# Side-chain swaps in a minibinder against a VapC toxin

The target was a VapC family toxin from a type II toxin-antitoxin system of Phenylobacterium sp.

Target sequence: MSWVIDASVALKWVLDEAGEDEALALLSDKLCAPDLMLIEAANALWSRARRGHLTSAQAERRLRQIQDAPVEWTRAPGDMDVALSLAFALQHPVYDCVYLAVALRENRQVVTADTRFIRAVSVDPALSARVRSLV

Starting design, an 81-residue minibinder: GKKERKRRMKELTKKAAREALEIAKLWSTEARDKFFGEVAEIFAEGMLKLFGLPRSDAAPIAMAFRKEVTKLAEEWDEKNQ

Structure prediction before any mutation:
């Protein structure tokens, strides 16, 4: 099996969160993601550190562990054009639509723990078929 | 059974993580992190052999080890600065 994953999945590898067993199990499959995922993961770790849940050193270590995970980092011309079109069609922020653009190009599904994203794609059956809930 | 195997694997992961920390707890953070990454790979290989698991299971086992030992090392540092 081959999947596109987002930051919500990768963060469960390095934080104590619900769904960690399911996220760890995905590492048995082939995983890819746009490098945007690292930006989102870094921002989430920074936010937790600002709230006192991690030190800055702990946040940096966790980001490095995500970077070291066996994920194929992928960029292609046109992903952003497709993502922008999807964002207008779904009335949803472009950041999540980049994952959809990669999934379409790679002919894969996105696995996510983000219920807002899952709900946003539900309006289009073809796009909804490209997104799977982690849990 | 499958549930029993999962439970035994988690117990072995915790035990191995405690042993790895005992070896390296007084080392620099950088040397310790490198060691934990190397041990995670060795641990995963051993678990594949012990439980007859496919090679595709190496990555989740190594990551689960890495998560456990990182938690233990950070707790040690909090207590023993």
């Amino acid at each position: 099996m081959s999947w596109v994953i987002d930051a919500s999945v990768a963060l469960k590898w390095v934080l104590d969160e619900a769904g960690e067993d399911e996220a760890l199990a995905l590492l048995s499959d082939k995983l890819c993601a746009p490098d945007l995922m690292l930006i989102e993961a870094a921002n989430a770790l920074w936010s937790r550190a600002r709230r006192g849940h991690l030190t800055s050193a702990q946040a940096e270590r966790r980001l490095r562990q995500i970077q070291d995970a066996p994920v194929e980092w992928t960029r292609a011309p046109g992903d952003m054009d497709v993502a922008l079109s999807l964002a207008f069609a779904l009335q949803h922020p472009v950041y999540d639509c980049v994952y959809l653009a990669v999934a379409l190009r790679e002919n894969r599904q996105v696995v996510t723990a983000d219920t807002r994203f899952i709900r946003a794609v539900s309006v289009d059956p073809a796009l909804s078929a490209r997104v799977r809930s982690l849990v | 059974g499958k549930k029993e195997r999962k439970r035994r694997m988690k117990e072995l992961t915790k035990k191995a993580a405690r042993e790895a920390l005992e070896i390296a707890k007084l080392w620099s953070t950088e040397a310790r992190d490198k060691f934990f990454g190397e041990v995670a790979e060795i641990f995963a290989e051993g678990m594949l052999k012990l439980f007859g698991l496919p090679r595709s299971d190496a990555a989740p086992i190594a990551m689960a080890f890495r998560k456990e030992v990182t938690k233990l090392a950070e707790e040690w540092d909090e207590k023993n600065q």

All structures and binding effects described here were predicted, and none is an experimental finding.

The starting design sat on the target mainly through helix 3. Its Ala59, Pro60 and Met63 covered a hydrophobic patch around target Leu27, with Ser56 and Asp57 hydrogen-bonded to target Ser28. Farther along, binder Lys67, Thr70 and Lys71 met target Glu20, Gln65 and Asp16, respectively, and binder Glu74 paired with target Arg61 and Arg62. From binder helices 1 and 2, Lys10 reached target Asp21 and Asp33 reached target Arg61.

Every swap was made in the binder, and each mutant was compared with the parent sequence, the best design at that point.

## 1. S56D and E74T

In helix 3, Ser56 made a backbone hydrogen bond to target Ser28, while Glu74 lay against target Gln58 and formed salt bridges with target Arg61 and Arg62. According to the prediction, this mutant bound far worse than the parent sequence.

Asp56 only grazed target Leu27 and Ser28. Thr74 still touched target Gln58 but lost the salt bridges, although binder Lys6 gained one with target Asp21. Leaving the arginines without Glu74 was a plausible cost, but the swaps were not separated.

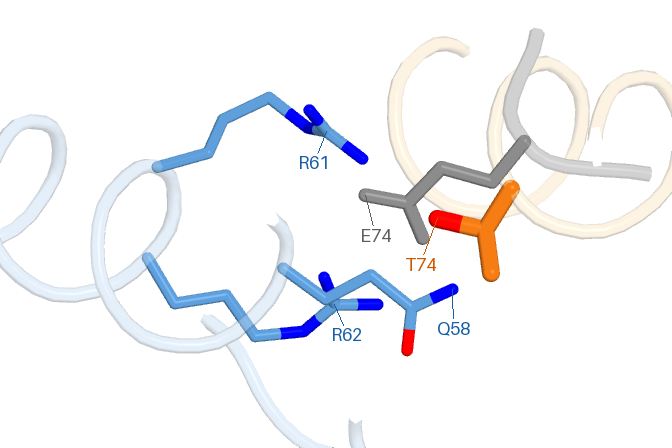
E74T beside target Gln58, Arg61 and Arg62, with the old side chain gray, the new one orange and target residues blue. The close-ups each come from a single predicted structure, whose polar contacts are dashed; some don't hold up in repeat predictions, and the text doesn't count them.

## 2. K67R and E78K

Lys67 hydrogen-bonded to the backbone of target Lys12 and Leu15, rested on target Trp13, Val14 and Leu15, and paired with target Glu20. Glu78, also in helix 3, had no lasting contact. The predicted effect on binding was neutral, and the parent sequence was kept.

Arg67 retained the polar contacts and added a hydrogen bond to the backbone of target Trp13, but its packing shifted to target Glu20. Lys78 found no partner. Arginine seemed an adequate substitute for lysine here.

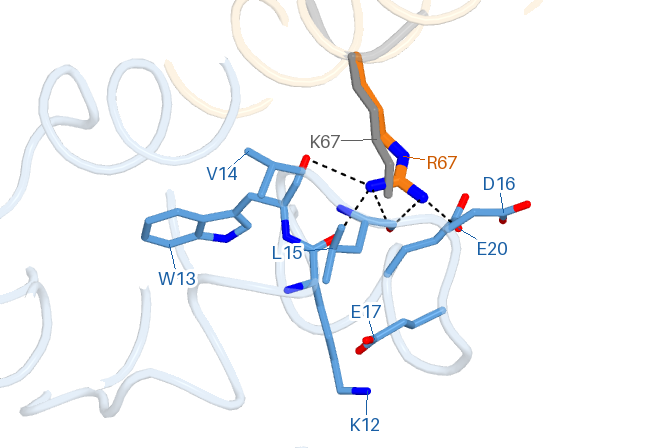
K67R among target Lys12, Trp13, Leu15 and Glu20.

## 3. A59Q

Ala59 in helix 3 rested its methyl group on target Leu27. The likely effect of A59Q, as modelled, was weaker binding.

Gln59 touched target Leu27 and Pro70, and binder Lys6 paired with target Asp21. The added contacts did not explain the decline; perhaps a longer, polar side chain fitted poorly against this nonpolar surface.

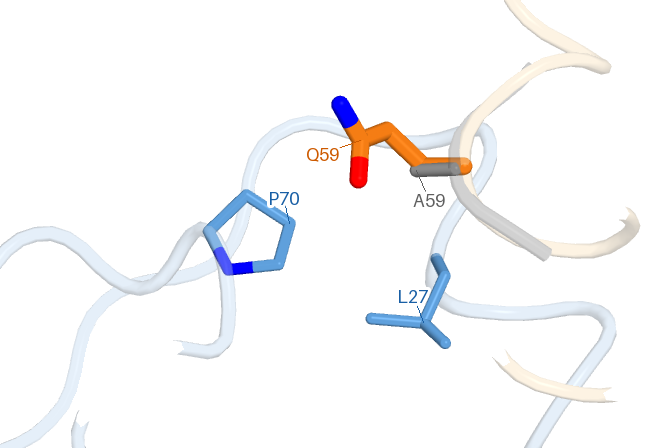
A59Q beside target Leu27 and Pro70.

## 4. S56E and M63K

Ser56 had its backbone hydrogen bond to target Ser28, and Met63 in helix 3 nestled among target Trp13, Leu24, Leu27 and Ala69. Predicted binding under these swaps was severely impaired.

The mutant could not be placed reliably on the target. Burying a lysine's charge in a hydrophobic patch would be expensive, though Glu56 may also have contributed.

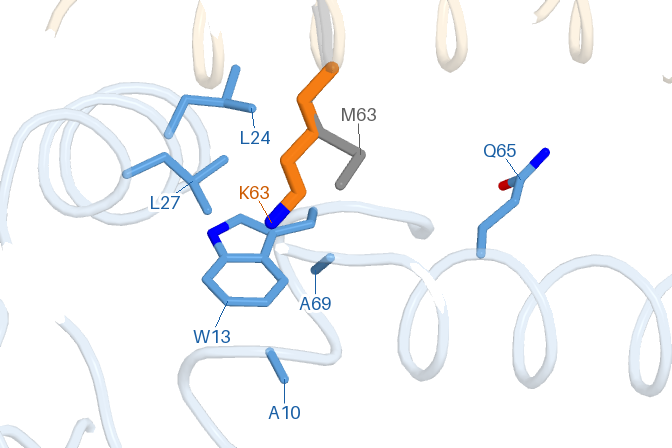
M63K overlaid on the parent's pose, near target Trp13, Leu24, Leu27 and Ala69.

## 5. K10E and D57Y

Lys10 in helix 1 paired with target Asp21, and Asp57 in helix 3 hydrogen-bonded to target Ser28. With these swaps, the binder ended up binding about as well as before in the prediction, and neither was carried forward.

Glu10 and Tyr57 made no persistent contact, and Ser56 lost its bond to target Ser28. New salt bridges joined binder Lys6 to target Asp21 and binder Asp33 to target Arg64. The lost contacts were apparently either minor or replaceable.

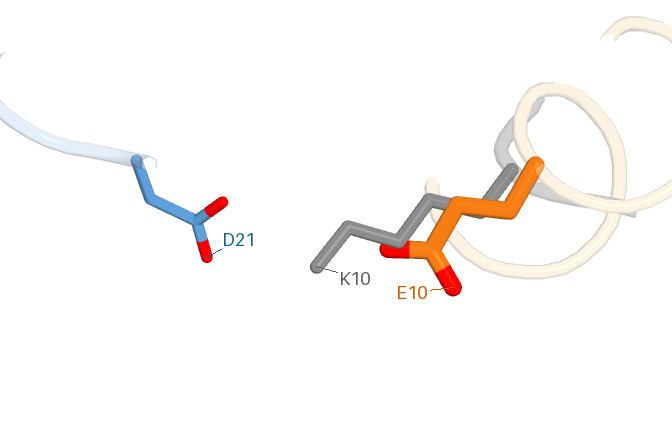
K10E near target Asp21.

## 6. A59L

The small Ala59 sat against target Leu27. According to the prediction, the A59L mutant bound far worse than the parent sequence.

Leu59 lay on target Pro70 instead. Binder Ser56 and Asp57 lost their hydrogen bonds to target Ser28, and Met63 came off target Trp13. Since leucine is nonpolar, bulk was the likely problem, pushing this end of helix 3 out of position.

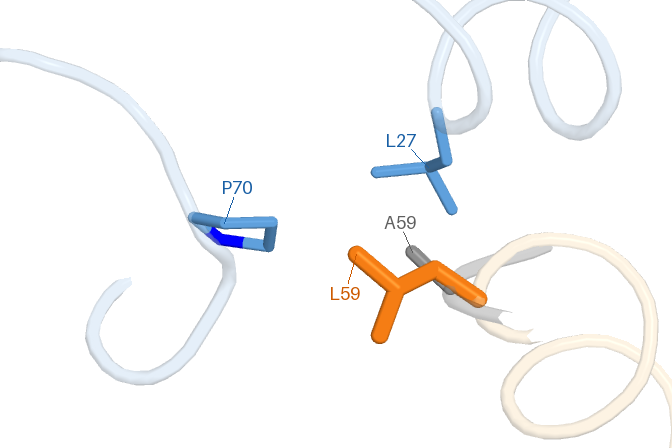
A59L beside target Leu27 and Pro70.

## 7. E74K

Glu74 leaned on target Gln58 and offered its negative charge to target Arg61 and Arg62. The computed effect of E74K on binding was strongly negative.

No dependable bound arrangement emerged. Reversing the charge probably turned attraction to the arginines into repulsion.

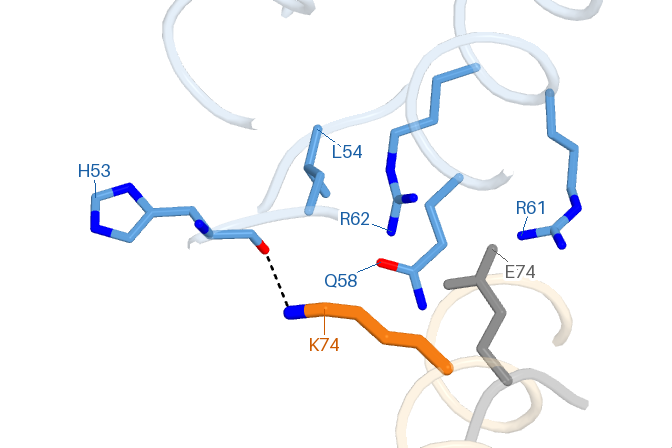
E74K near target Gln58, Arg61 and Arg62.

## 8. M63Q and K67E

Met63 filled the target's hydrophobic patch, while Lys67 engaged target Glu20 and the backbone of target Lys12 and Leu15. The expected effect of these swaps was much weaker binding.

The binder's position became uncertain. Glutamine would bring an amide into nonpolar surroundings, and glutamate would face a like charge while being unable to donate lysine's hydrogen bonds. Either could have been responsible.

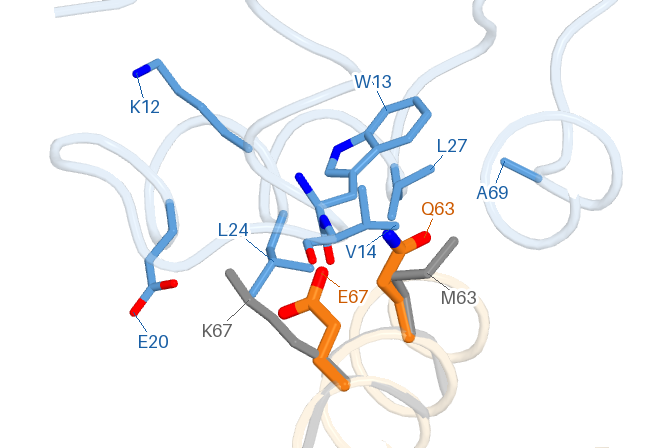
M63Q and K67E overlaid on the parent's pose, near target Lys12, Trp13, Glu20, Leu24 and Leu27.

## 9. T29S and P60A

Thr29 in helix 2 only brushed target Arg61, and Pro60 in helix 3 lay on target Leu27 and Ser28. Predicted binding under these swaps was improved, and the mutant became the parent sequence.

Ser29 still skimmed target Arg61, and Ala60 kept target Leu27. Binder Asp33 gained a salt bridge with target Arg64, Ala59 moved from target Leu27 to Pro70, and Ser56 lost its bond to target Ser28. Replacing a rigid proline may have let the helix settle differently, but neither swap could be credited alone.

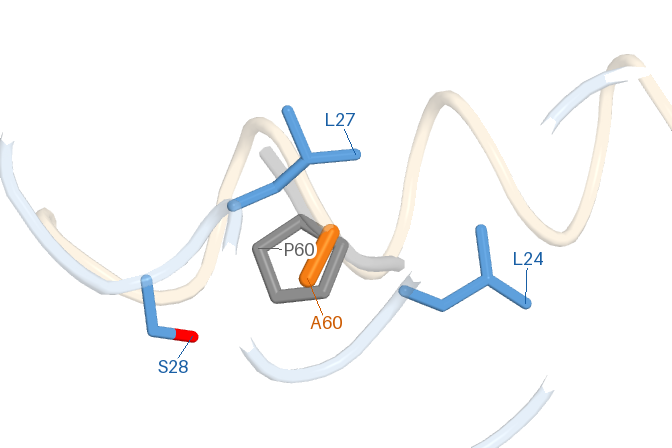
P60A beside target Leu24, Leu27 and Ser28.

## 10. D33G and T70D

Asp33 in helix 2 now bridged target Arg61 and Arg64, and Thr70 in helix 3 hydrogen-bonded to target Gln65. As for this pair, the binder ended up with far worse predicted binding.

Gly33 lost hold of the target. Asp70 kept the bond to target Gln65 and paired with target Arg61, but binder Arg66 came close to that same positive residue, and Met63 left target Ala69. The new acid apparently could not offset these changes, and glycine may also have loosened helix 2.

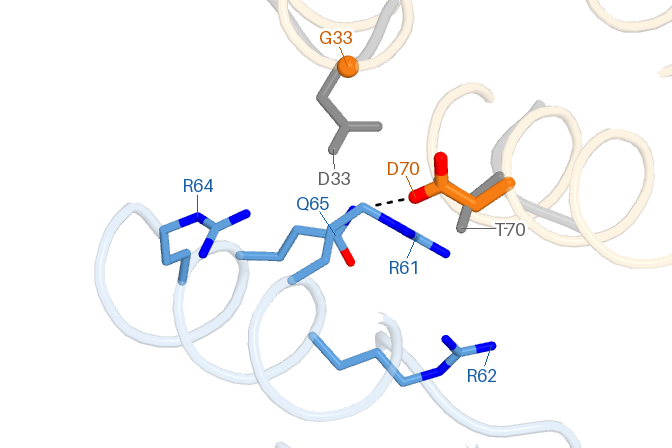
D33G and T70D near target Arg61, Arg62, Arg64 and Gln65.

## 11. M63F and K67R

Met63 touched target Trp13, Leu24, Leu27 and Ala69, while Lys67 lay on target Trp13 and Leu15 alongside its polar contacts. According to the prediction, this mutant bound worse than the parent sequence.

Phe63 exchanged target Leu24 for Gln65. Arg67 kept the backbone bonds and paired with target Asp16 and Glu20, but lost the hydrophobic packing. Because mutant 2 had tolerated arginine, the rigid ring was the likelier cause, though it was not tested alone.

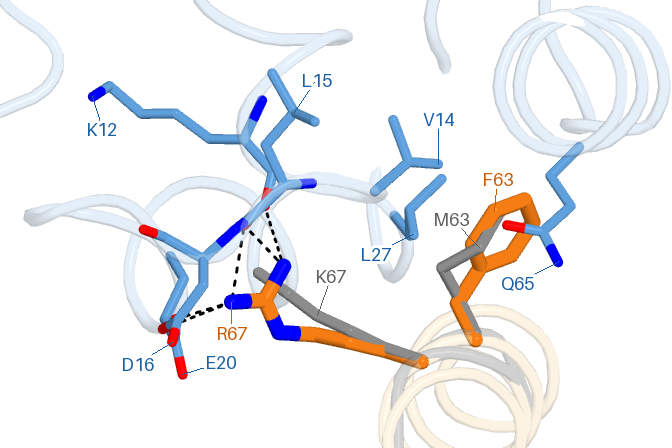
M63F and K67R among target Leu15, Asp16, Glu20, Leu27 and Gln65.

## 12. E74Q

Glu74 still lay along target Gln58 and paired with target Arg61 and Arg62. The modelled effect of E74Q on binding was strongly negative.

Gln74 kept the packing and hydrogen-bonded to target Arg62, but formed no salt bridge. Binder Lys71 picked up target Asp16, while Asp33 lost target Arg64 and Lys67 no longer rested on target Leu15. Glutamine nearly matches glutamate in shape, so the charge appeared to be what mattered.

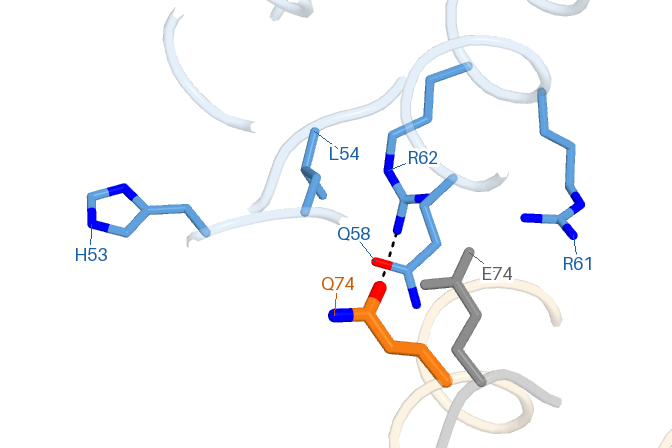
E74Q beside target Gln58, Arg61 and Arg62.

## 13. E74K

Glu74, the partner of target Arg61 and Arg62, was swapped for lysine, this time with Ser29 and Ala60 present. The expected effect was much weaker binding.

As in mutant 7, no trustworthy placement was found, consistent with repulsion between positive charges in either background.

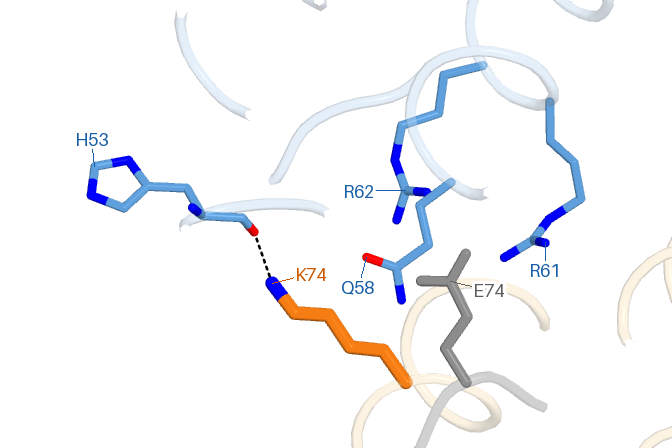
E74K near target His53, Gln58, Arg61 and Arg62.

## 14. G37K

Gly37 in helix 2 had no regular contact with the target. Computed binding under G37K was improved, and the swap joined T29S and P60A in the parent sequence.

Lys37 lay against target Asp68 and formed a salt bridge with it, and binder Arg66 paired with the same aspartate. Engaging this acid probably explained the gain, perhaps helped by lysine's greater preference for helices.

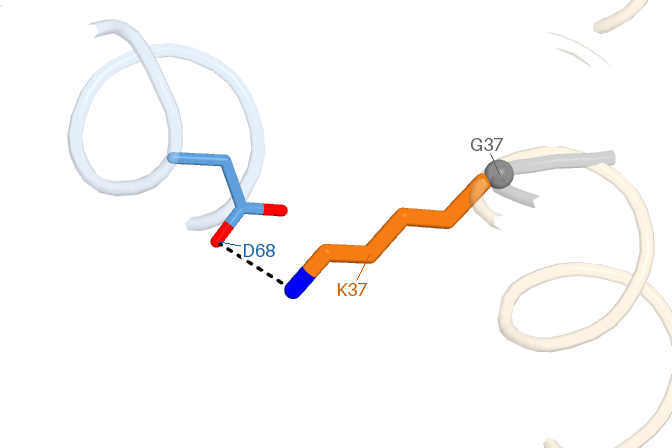
G37K beside target Asp68.

## 15. E74Y

In the new parent sequence, Glu74 retained its contacts with target Gln58, Arg61 and Arg62. As for E74Y, the binder ended up binding far worse in the prediction.

Tyr74 touched only target Gln58. An aromatic surface was evidently no replacement for the salt bridges.

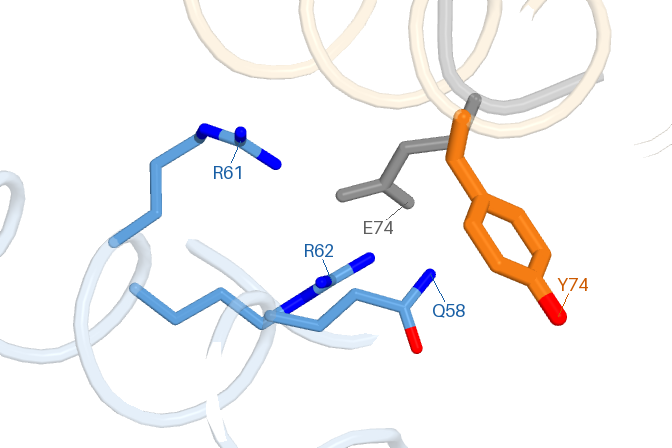
E74Y beside target Gln58, Arg61 and Arg62.

## 16. D33N and K67R

Asp33 paired with target Arg61 and Arg64, while Lys67 engaged target Lys12 through Leu15 and Glu20. According to the prediction, this mutant bound far worse than the parent sequence.

Asn33 rested on target Arg61 without any salt bridge. Arg67 gave up hydrophobic packing but bonded to the target backbone and paired with target Asp16 and Glu20. Together with mutants 2 and 10, this suggested that the charge on Asp33 mattered, although no mutant isolated it.

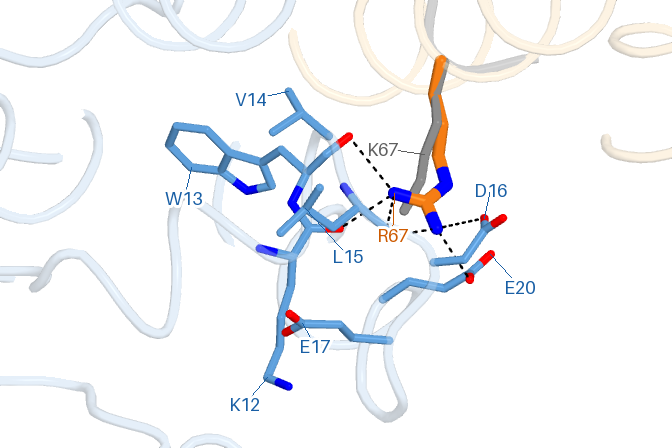
K67R among target Lys12, Trp13, Leu15, Asp16 and Glu20.

## 17. K10Q and A60M

Lys10 paired with target Asp21, and Ala60 touched target Leu27. The predicted effect on binding was neutral, so the parent sequence stayed.

Gln10 lost the salt bridge, while Met60 spread over target Leu24, Ala25 and Leu27. Both positions may have been permissive, or a gain and a loss may have cancelled.

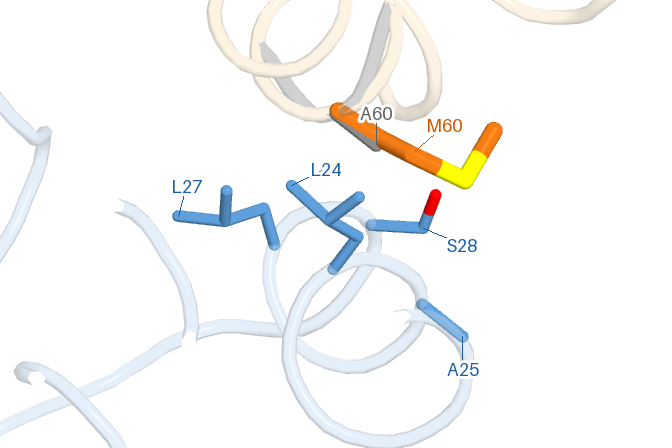
A60M near target Leu24, Ala25, Leu27 and Ser28.

## 18. K67N

Lys67 lay across target Trp13, Val14 and Leu15, its amine reaching the nearby backbone and target Glu20. The likely effect of K67N, as computed, was weaker binding.

Asn67 hydrogen-bonded to target Glu20 and the backbone of target Trp13, but the salt bridge and packing disappeared. The site seemed to need length and positive charge as well as hydrogen bonding.

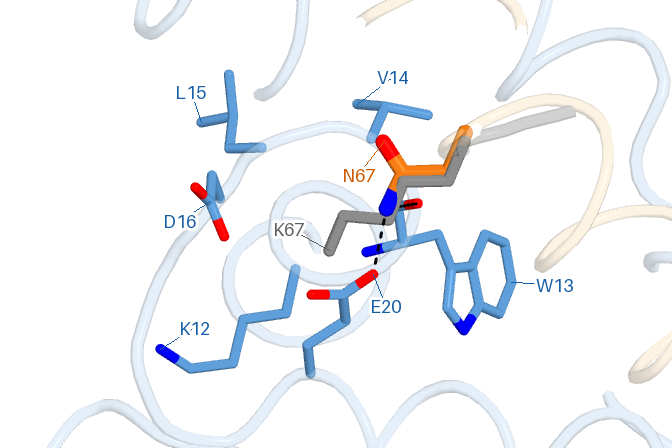
K67N among target Lys12, Trp13, Val14, Leu15 and Glu20.

## 19. A59D

Ala59 sat against target Pro70. Predicted binding under A59D was impaired.

Asp59 kept that contact, but in helix 2, Asp33 and Lys37 lost their packing against target Arg61 and Asp68, respectively. As with glutamine and leucine, a larger side chain may have shifted the binder, here with the added cost of a charge on a nonpolar surface.

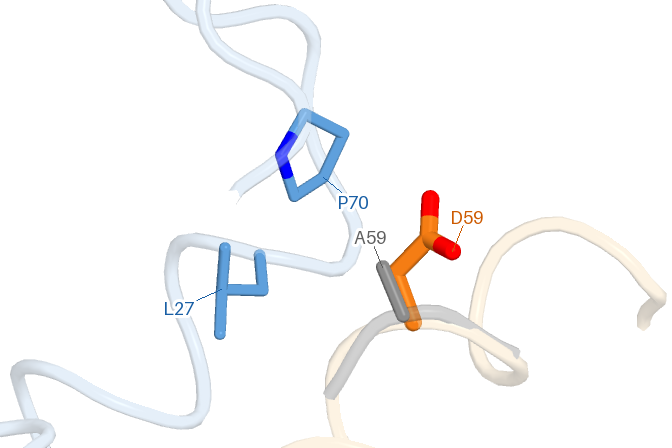
A59D beside target Leu27 and Pro70.

## The final design

The best design was mutant 14, carrying T29S, P60A and G37K. It was predicted to bind far better than the starting design. Its interface was modelled with confidence and included a hydrogen bond from binder Ser29 to target Arg61.

Final sequence: GKKERKRRMKELTKKAAREALEIAKLWSSEARDKFFKEVAEIFAEGMLKLFGLPRSDAAAIAMAFRKEVTKLAEEWDEKNQ

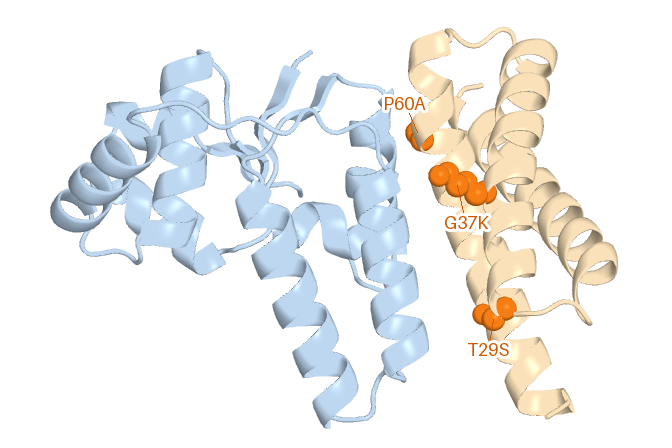
The final complex, with the target pale blue, the binder pale orange and side chains that differ from the start as orange spheres.

## What this target wants from a binder

The predictions favored acids facing the target's arginines. Binder Glu74 was the clearest case, since glutamine, tyrosine and lysine each cost heavily. Asp33 appeared to play a similar part, on the evidence of paired swaps. Opposite the target's acids, the predictions preferred long, positive side chains: Lys37 for target Asp68, and Lys67, or possibly arginine, for target Glu20 and the neighboring backbone.

At the hydrophobic patch, they favored the binder's flexible, nonpolar Met63 and small Ala59. Ala60 with Ser29 was preferred to the original pair, while binder positions 10, 57 and 78 seemed tolerant. The changes to avoid were removing the charge at 74 and probably 33, shortening and neutralizing 67, enlarging 59 and, less certainly, putting a polar or aromatic side chain at 63.